The starting design is a helical minibinder of 94 residues, set against a Cyanovirin-N domain-containing protein from Nectriaceae. All structures and binding outcomes here are computed, not measured.

Target sequence: MKFFAALSLFAVSAIAADWGQSCDDEVLDNTTGILTAQCNNGDGKGTFVDAELDLYGCLKYTSSKISAPGGDGTFGDVCKDCSVYRLDDAIYGVLGVTRPWISCTCDGATEPVTLNLDITSITNVYGVLVCSR

Starting design: DLEEALKKQFEPFIEIIQDEKISEEEKLKRTKKFFMVVSNKVDKNRNDEEFKKFMLELLDKYIEKVEELLKEKDSEIYKIALANLLLIKEKVLQ

Predicted structure:
């Protein structure tokens, strides 16, 4: 058909800002603050590689909120018992989109503090998780 | 469990592209999200022959559906959906 020459698959690129859409099987070691995951490296061949990120080095806790980037190395001192998990995207969940979230018990907060890690500066770059500081 | 999740994902997509209340811009955004997710799942499961067999059956079903939709309406979104379904099928067959 005459349309095929102009079309390309909507697929994972080599640089993917919504890292949760190109990575899965993420696990947080809440003692070290290291996040590990299996990430599509965007080579067009479907290659998944082991990725690591010093997540606590990326995260900042200020004014009862967790944010990224902006970590100064103090996150693990003020937030404890963190876990990571997946929730359906509020808009695109019906299409199979899930987002990685973190939940922690943090100083001065009476309820767990949470953050959608997919709307942060954390990016999958050729299968490497990076955080802009 | 993966099989049922995939079926539940495809059904809303087909409904969305047919929904006259959704703008063409929003249809395109949702189409991109849908195929990005499906493509990544195919990549993750590229060595799982049972997954590939199920995915091919699902893809063939929805390729036929979108081809029928195109017979009824000359829609750019339907063309984009068909092209992506065919490209994913090609990826699965590799």
């Amino acid at each position: 058909m005459k349309f095929f020459a102009a079309l390309s698959l909507f697929a994972v690129s080599a640089i993917a800002a919504d890292w949760g859409q190109s990575c899965d099987d993420e696990v947080l070691d809440n003692t070290t603050g290291i996040l590990t995951a299996q990430c599509n490296n965007g080579d067009g061949k479907g290659t998944f590689v082991d990725a690591e990120l010093d997540l606590y080095g990326c995260l900042k806790y200020t004014s009862s909120k967790i944010s990224a980037p902006g970590g100064d190395g103090t996150f693990g001192d003020v937030c404890k018992d963190c876990s990571v998990y997946r929730l359906d995207d509020a808009i695109y969940g019906v299409l199979g989109v899930t987002r990685p979230w973190i939940s922690c018990t943090c100083d001065g907060a009476t309820e767990p503090v949470t953050l959608n890690l997919d709307i942060t500066s954390i990016t999958n770059v050729y299968g490497v998780l990076v955080c802009s500081r | 469990d993966l099989e049922e999740a995939l079926k539940k994902q495809f059904e809303p997509f087909i409904e969305i592209i047919q929904d006259e209340k959704i703008s063409e811009e929003e249809k395109l955004k949702r189409t991109k999200k849908f195929f990005m997710v499906v493509s990544n799942k195919v990549d993750k499961n590229r060595n799982d022959e049972e997954f590939k067999k199920f995915m091919l059956e699902l893809l063939d079903k929805y390729i036929e559906k979108v081809e029928e939709l195109l017979k009824e309406k000359d829609s750019e979104i339907y063309k984009i959906a068909l092209a992506n379904l065919l490209l994913i099928k090609e990826k699965v067959l590799q």

The binder's second helix supplies most of the interface, touching target loops around Phe10, Gly46 and Tyr92. Its first helix meets target Leu95, and its fourth lies along target Ser8 to Phe10. Each new design is made from, and compared with, the working design, meaning the best so far.

## Design 1

What does M36A/V37D do in the second helix?

Result: The design ranks far lower, with no reliable placement on the target. Binder Met36 normally touches target Gln21, while binder Val37 rests on target Gly96 and Val97. Lost packing or a charge against that nonpolar patch could be responsible.

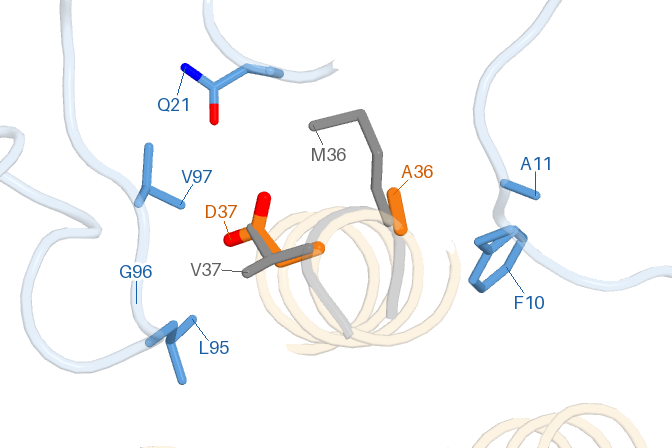
M36A/V37D overlaid on the earlier pose, with old side chains gray, new ones orange, and target residues including Gln21 and Val97 blue. Throughout, dashed lines are the polar contacts of just the one model drawn; the description keeps to bonds found in a majority of the models.

## Design 2

How does the second helix take K32I/M36F?

Result: It scores below the working design. Binder position 32 moves from target Phe10 to Leu9. Binder Phe36 reaches target Ser13 and Ala16 but loses a backbone hydrogen bond to target Phe10, and neighboring Val37 loses its packing, perhaps displaced by the ring.

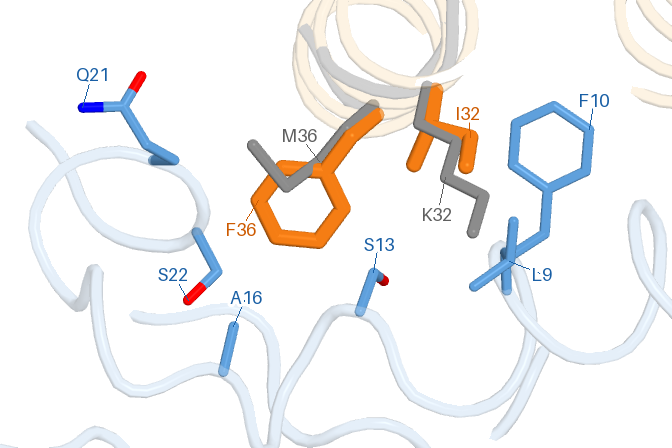
K32I/M36F with target Leu9, Phe10, Ser13, Ala16 and Gln21.

## Design 3

What follows from E26G/R30H, earlier in that helix?

Result: Binding is less likely, by the model. Binder His30 keeps arginine's contacts with target Tyr92 and Leu95, but binder Gly26 gives up a faint touch on that tyrosine. Glycine may also loosen the helix.

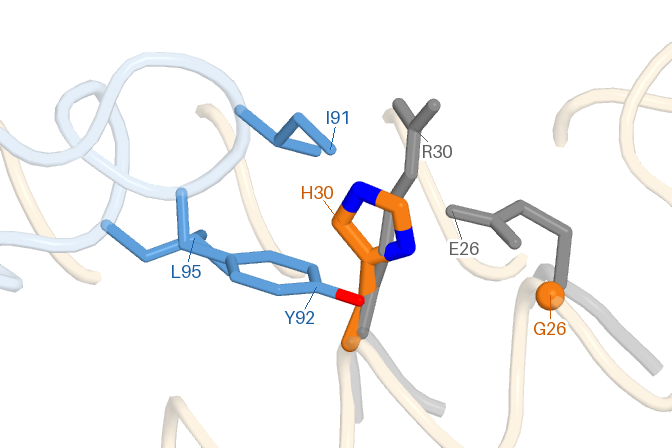
E26G/R30H with target Ile91, Tyr92 and Leu95.

## Design 4

How does P12E/N84G, in the first and fourth helices, fare?

Result: It ranks far lower, and its pose is uncertain. In the working design, binder Pro12 grazes target Val94 and Leu95, and binder Asn84 hydrogen-bonds to the target's Phe10 backbone. Either substitution could be at fault.

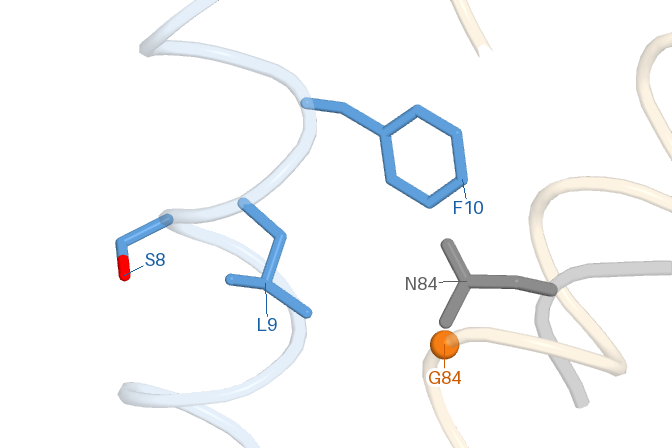
N84G with target Ser8, Leu9 and Phe10.

## Design 5

What happens with the larger side chains of I16W/T31L?

Result: A much weaker binder is expected, with no dependable pose. Binder Ile16 and Thr31 sit against target Leu95 and Phe10 respectively, where there may be little spare room.

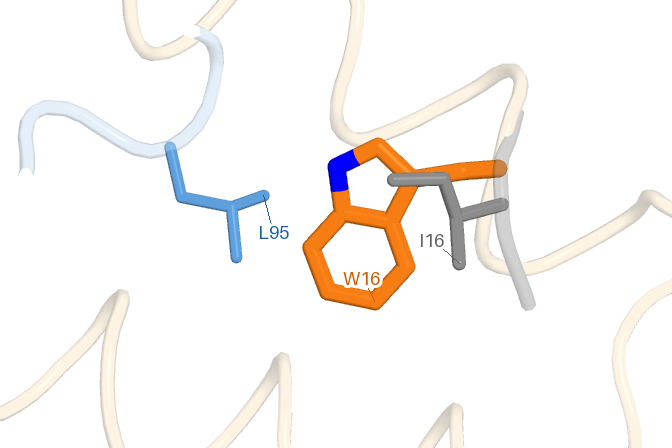
I16W with target Leu95.

## Design 6

Where does F13M/L86W, in the first and fourth helices, rank?

Result: Far lower, and it cannot be placed with confidence. Binder Phe13 only brushes target Leu95 and binder Leu86 has no stable contact, so the interface does not explain the drop.

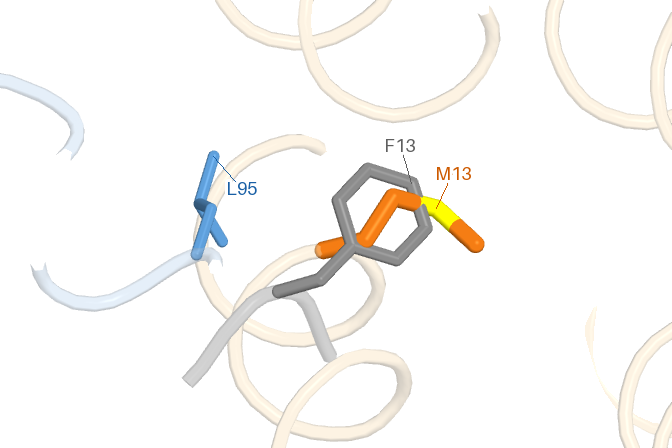
F13M with target Leu95.

## Design 7

What is the effect of K32M/L87A?

Result: The design ranks about level and is not kept. Binder position 32 lets go of target Phe10, and position 87 of target Ser8 and Leu9, suggesting these contacts are dispensable.

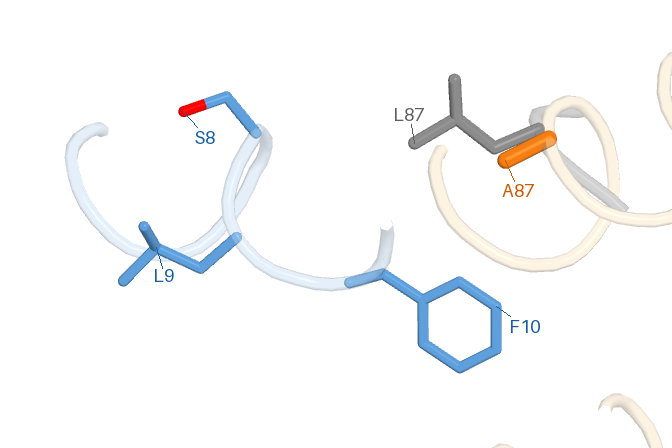
L87A with target Ser8, Leu9 and Phe10.

## Design 8

How does the first helix take Q9F/P12L?

Result: The model finds binding far less likely and gives no clear pose. Binder Gln9 hydrogen-bonds to the target's Leu95 backbone, which a phenylalanine side chain cannot do, though P12L may contribute too.

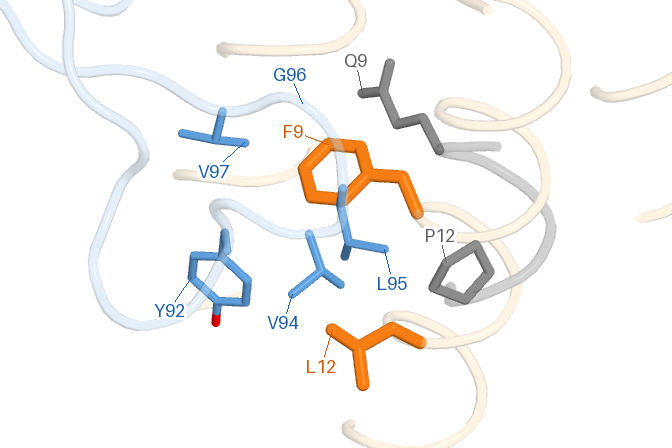
Q9F/P12L with target Val94, Leu95 and Gly96.

## Design 9

What comes of replacing two positive charges through K29I/R46F?

Result: This ranks higher and becomes the working design. Binder Ile29 retains the contact with target Tyr92. In the loop after the second helix, binder Phe46 loses arginine's hydrogen bond to target Gly46 but lies against both Gly46 and Lys45. A neutral ring may suit that lysine better, although neither substitution is tested alone.

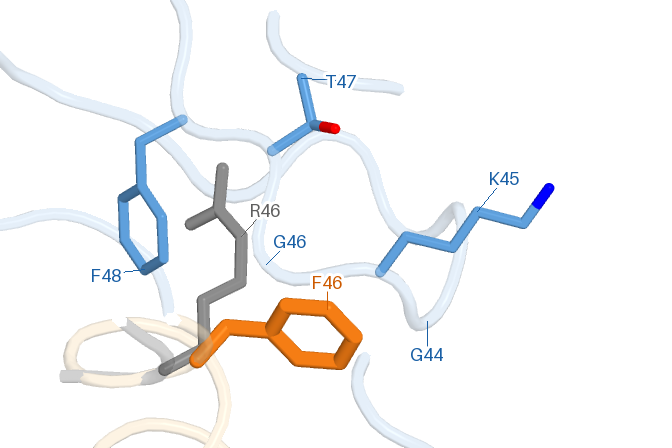
R46F with target Gly44 through Phe48.

## Design 10

What does L87I do in the fourth helix?

Result: It scores about the same, so Leu87 stays. The binder side chain trades target Ala5 for Leu9 and Ala11, apparently an even exchange of nonpolar contacts.

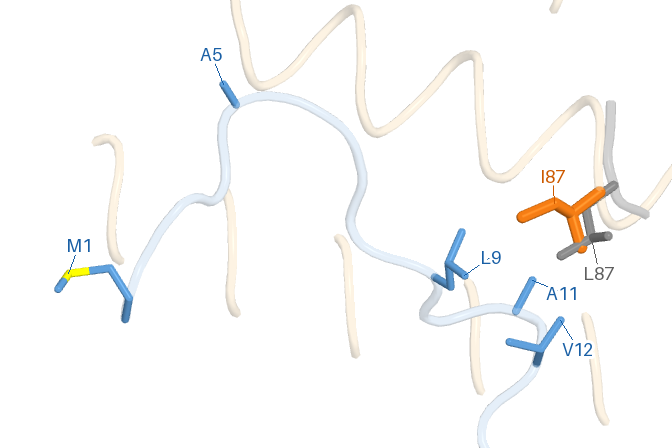
L87I with target Ala5, Leu9 and Ala11.

## Design 11

How does K33Y, midway along the second helix, compare?

Result: It is expected to be a stronger binder and is carried forward. Binder Lys33 forms a salt bridge with target Asp18 but sits near the like charge of target Arg99. Tyrosine hydrogen-bonds to both and packs against target Tyr92 and Val97, probably relieving repulsion while filling the site.

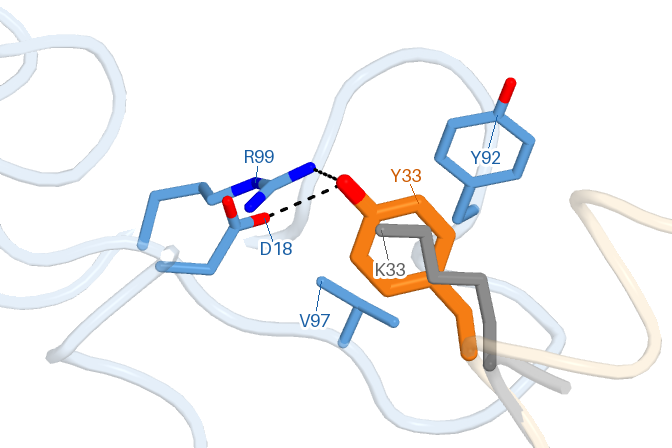
K33Y with target Asp18, Tyr92, Val97 and Arg99.

## Design 12

What follows from P12T/R30M?

Result: It scores above the working design and replaces it. Binder Thr12 still touches target Val94, and binder Met30 still touches target Tyr92 and Leu95. Binder Glu26 gains packing on that tyrosine, and binder Gln94 a hydrogen bond to the target's Gly44 backbone. Methionine plausibly suits its hydrophobic neighbors, but the credit cannot be divided.

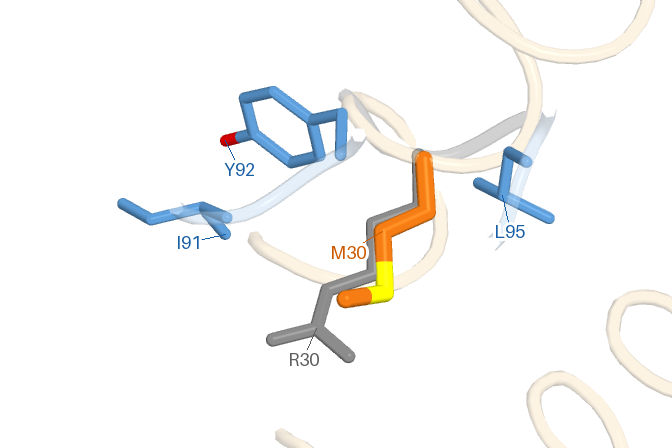
R30M with target Ile91, Tyr92 and Leu95.

## Design 13

What happens with N40A in the second helix?

Result: The design ranks lower. Binder Asn40 hydrogen-bonds to the target's own Asn40 and rests on target Phe48, whereas alanine merely grazes target Gln21. The lost contacts probably account for the decline.

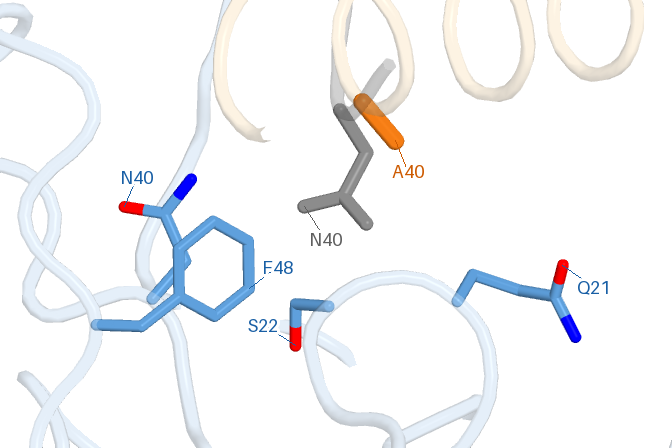
N40A with target Gln21, Asn40 and Phe48.

## Design 14

How do the two methionines of Y33M/I88M fare?

Result: A weaker binder is predicted. Binder Met33 keeps target Tyr92 and Val97 but loses the hydrogen bonds to target Asp18 and Arg99, suggesting that packing alone is less effective. Binder position 88 also shifts from target Ala11 to Phe10, which may matter.

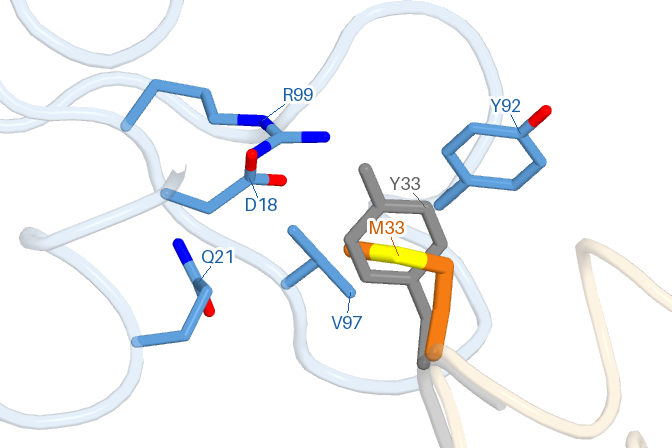
Y33M with target Asp18, Tyr92, Val97 and Arg99.

## Design 15

What does restoring two arginines with M30R/F46R do?

Result: It scores far below the working design and has no trustworthy pose. Charge returns beside target Tyr92, Leu95 and Lys45, where nonpolar partners may fit better. The starting design docks with both arginines, however, so the size of the drop is unexplained.

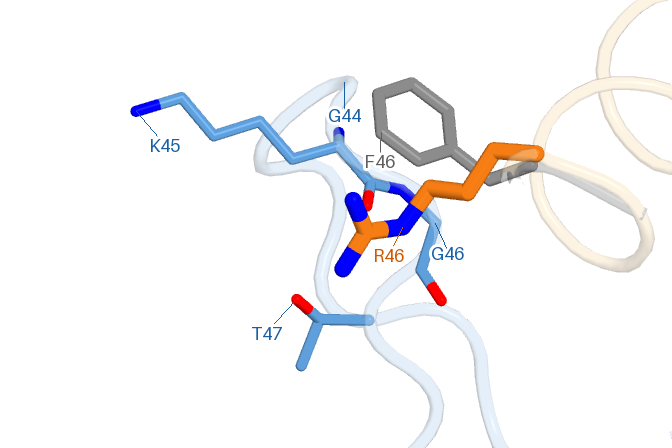
F46R overlaid on the earlier pose, with target Gly44 through Thr47.

## Design 16

How does the fourth helix take N84H/L87M?

Result: Binding is about as likely, by the model, and the pair is not adopted. Neither new residue holds a steady contact, so binder Asn84's hydrogen bonds to the target backbone at Ser8, Phe10 and Ala11 disappear. The contacts do not explain why this costs so little.

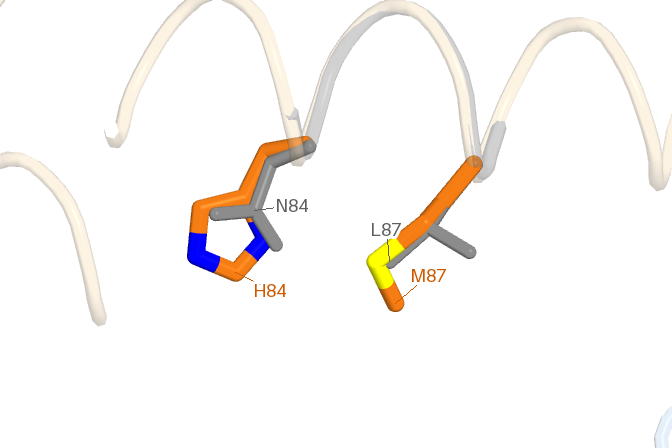
N84H/L87M with the old binder overlaid on the new pose and no target residue near enough to draw.

## Design 17

What is the effect of the aromatic pair I29Y/M36W?

Result: The design ranks far lower. Binder Tyr29 keeps target Tyr92 and adds Leu7, while binder Trp36 exchanges target Ile15 for Asp18. The binder shifts, and its Glu26 loses a hydrogen bond to target Tyr92. The added bulk may force this movement.

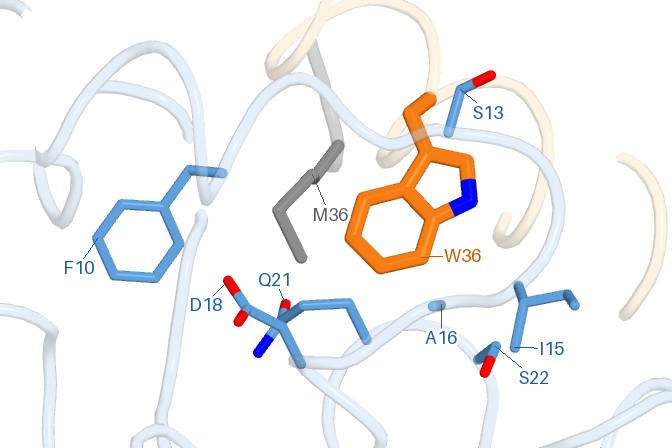
M36W with target Ile15, Asp18 and Gln21.

## Design 18

What comes of L28P/D43Q in the second helix?

Result: It is expected to bind much more weakly. Binder Pro28 loses target Phe10, and binder Gln43 keeps the hydrogen bond to target Asn40 but leaves Phe48. The pose moves, possibly because proline distorts the helix.

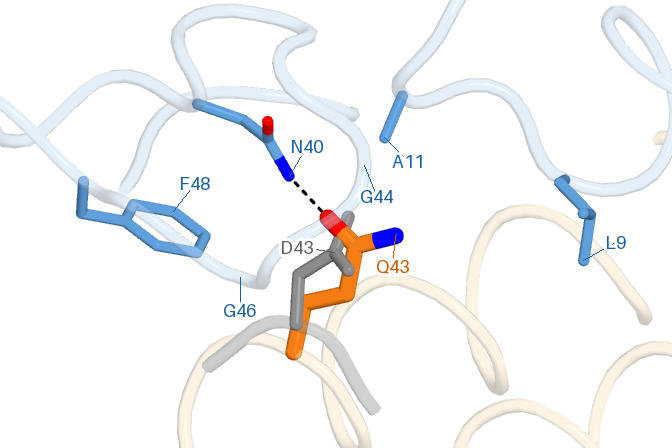
D43Q with target Asn40, Gly46 and Phe48.

## Design 19

Where does L87F rank?

Result: About level with the working design, which stays. Binder position 87 moves from target Leu9 to Ala11 and Val12, again suggesting a tolerant site.

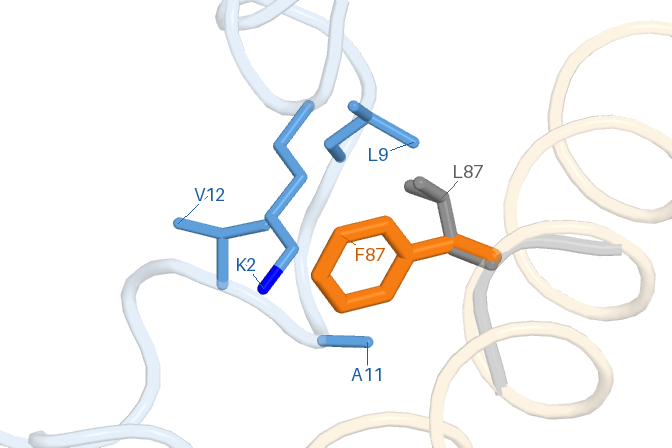
L87F with target Leu9, Ala11 and Val12.

## The final design and the target's preferences

Design 12 is the best overall. It carries P12T/K29I/R30M/K33Y/R46F, ranks far higher than the start and has a confidently predicted interface.

Final sequence: DLEEALKKQFETFIEIIQDEKISEEEKLIMTKYFFMVVSNKVDKNFNDEEFKKFMLELLDKYIEKVEELLKEKDSEIYKIALANLLLIKEKVLQ

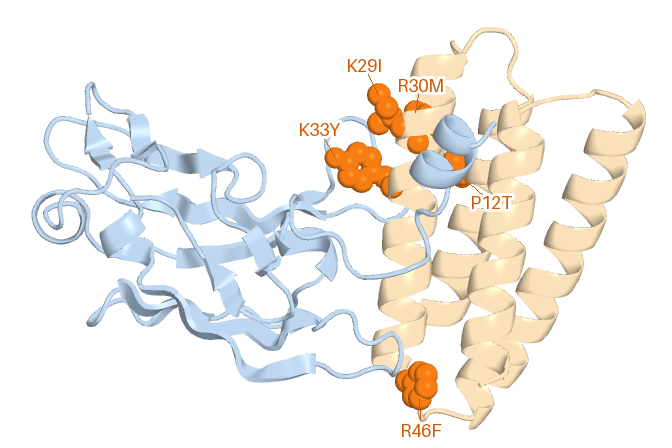
The final complex, with the target pale blue, the binder pale orange and side chains that differ from the start as orange spheres.

The predictions favor an interface carried by the binder's second helix. The clearest evidence, from single substitutions, supports tyrosine at binder position 33, bridging target Asp18 and Arg99, and asparagine at binder position 40, meeting target Asn40 and Phe48. Paired substitutions favor nonpolar side chains over positive ones at binder positions 29 and 30, against target Tyr92, and at 46, beside target Lys45.

More tentatively, the predictions favor keeping the binder's hydrogen-bonding Gln9 and its moderately sized hydrophobic Ile16, Met36 and Val37. Binder position 87 accepts varied nonpolar residues, and several contacts with target Ser8 to Ala11 appear expendable. The changes to avoid, each seen only in pairs, are large rings at binder positions 9, 16 and 36, a negative charge at 37, and new glycines or prolines within the helices.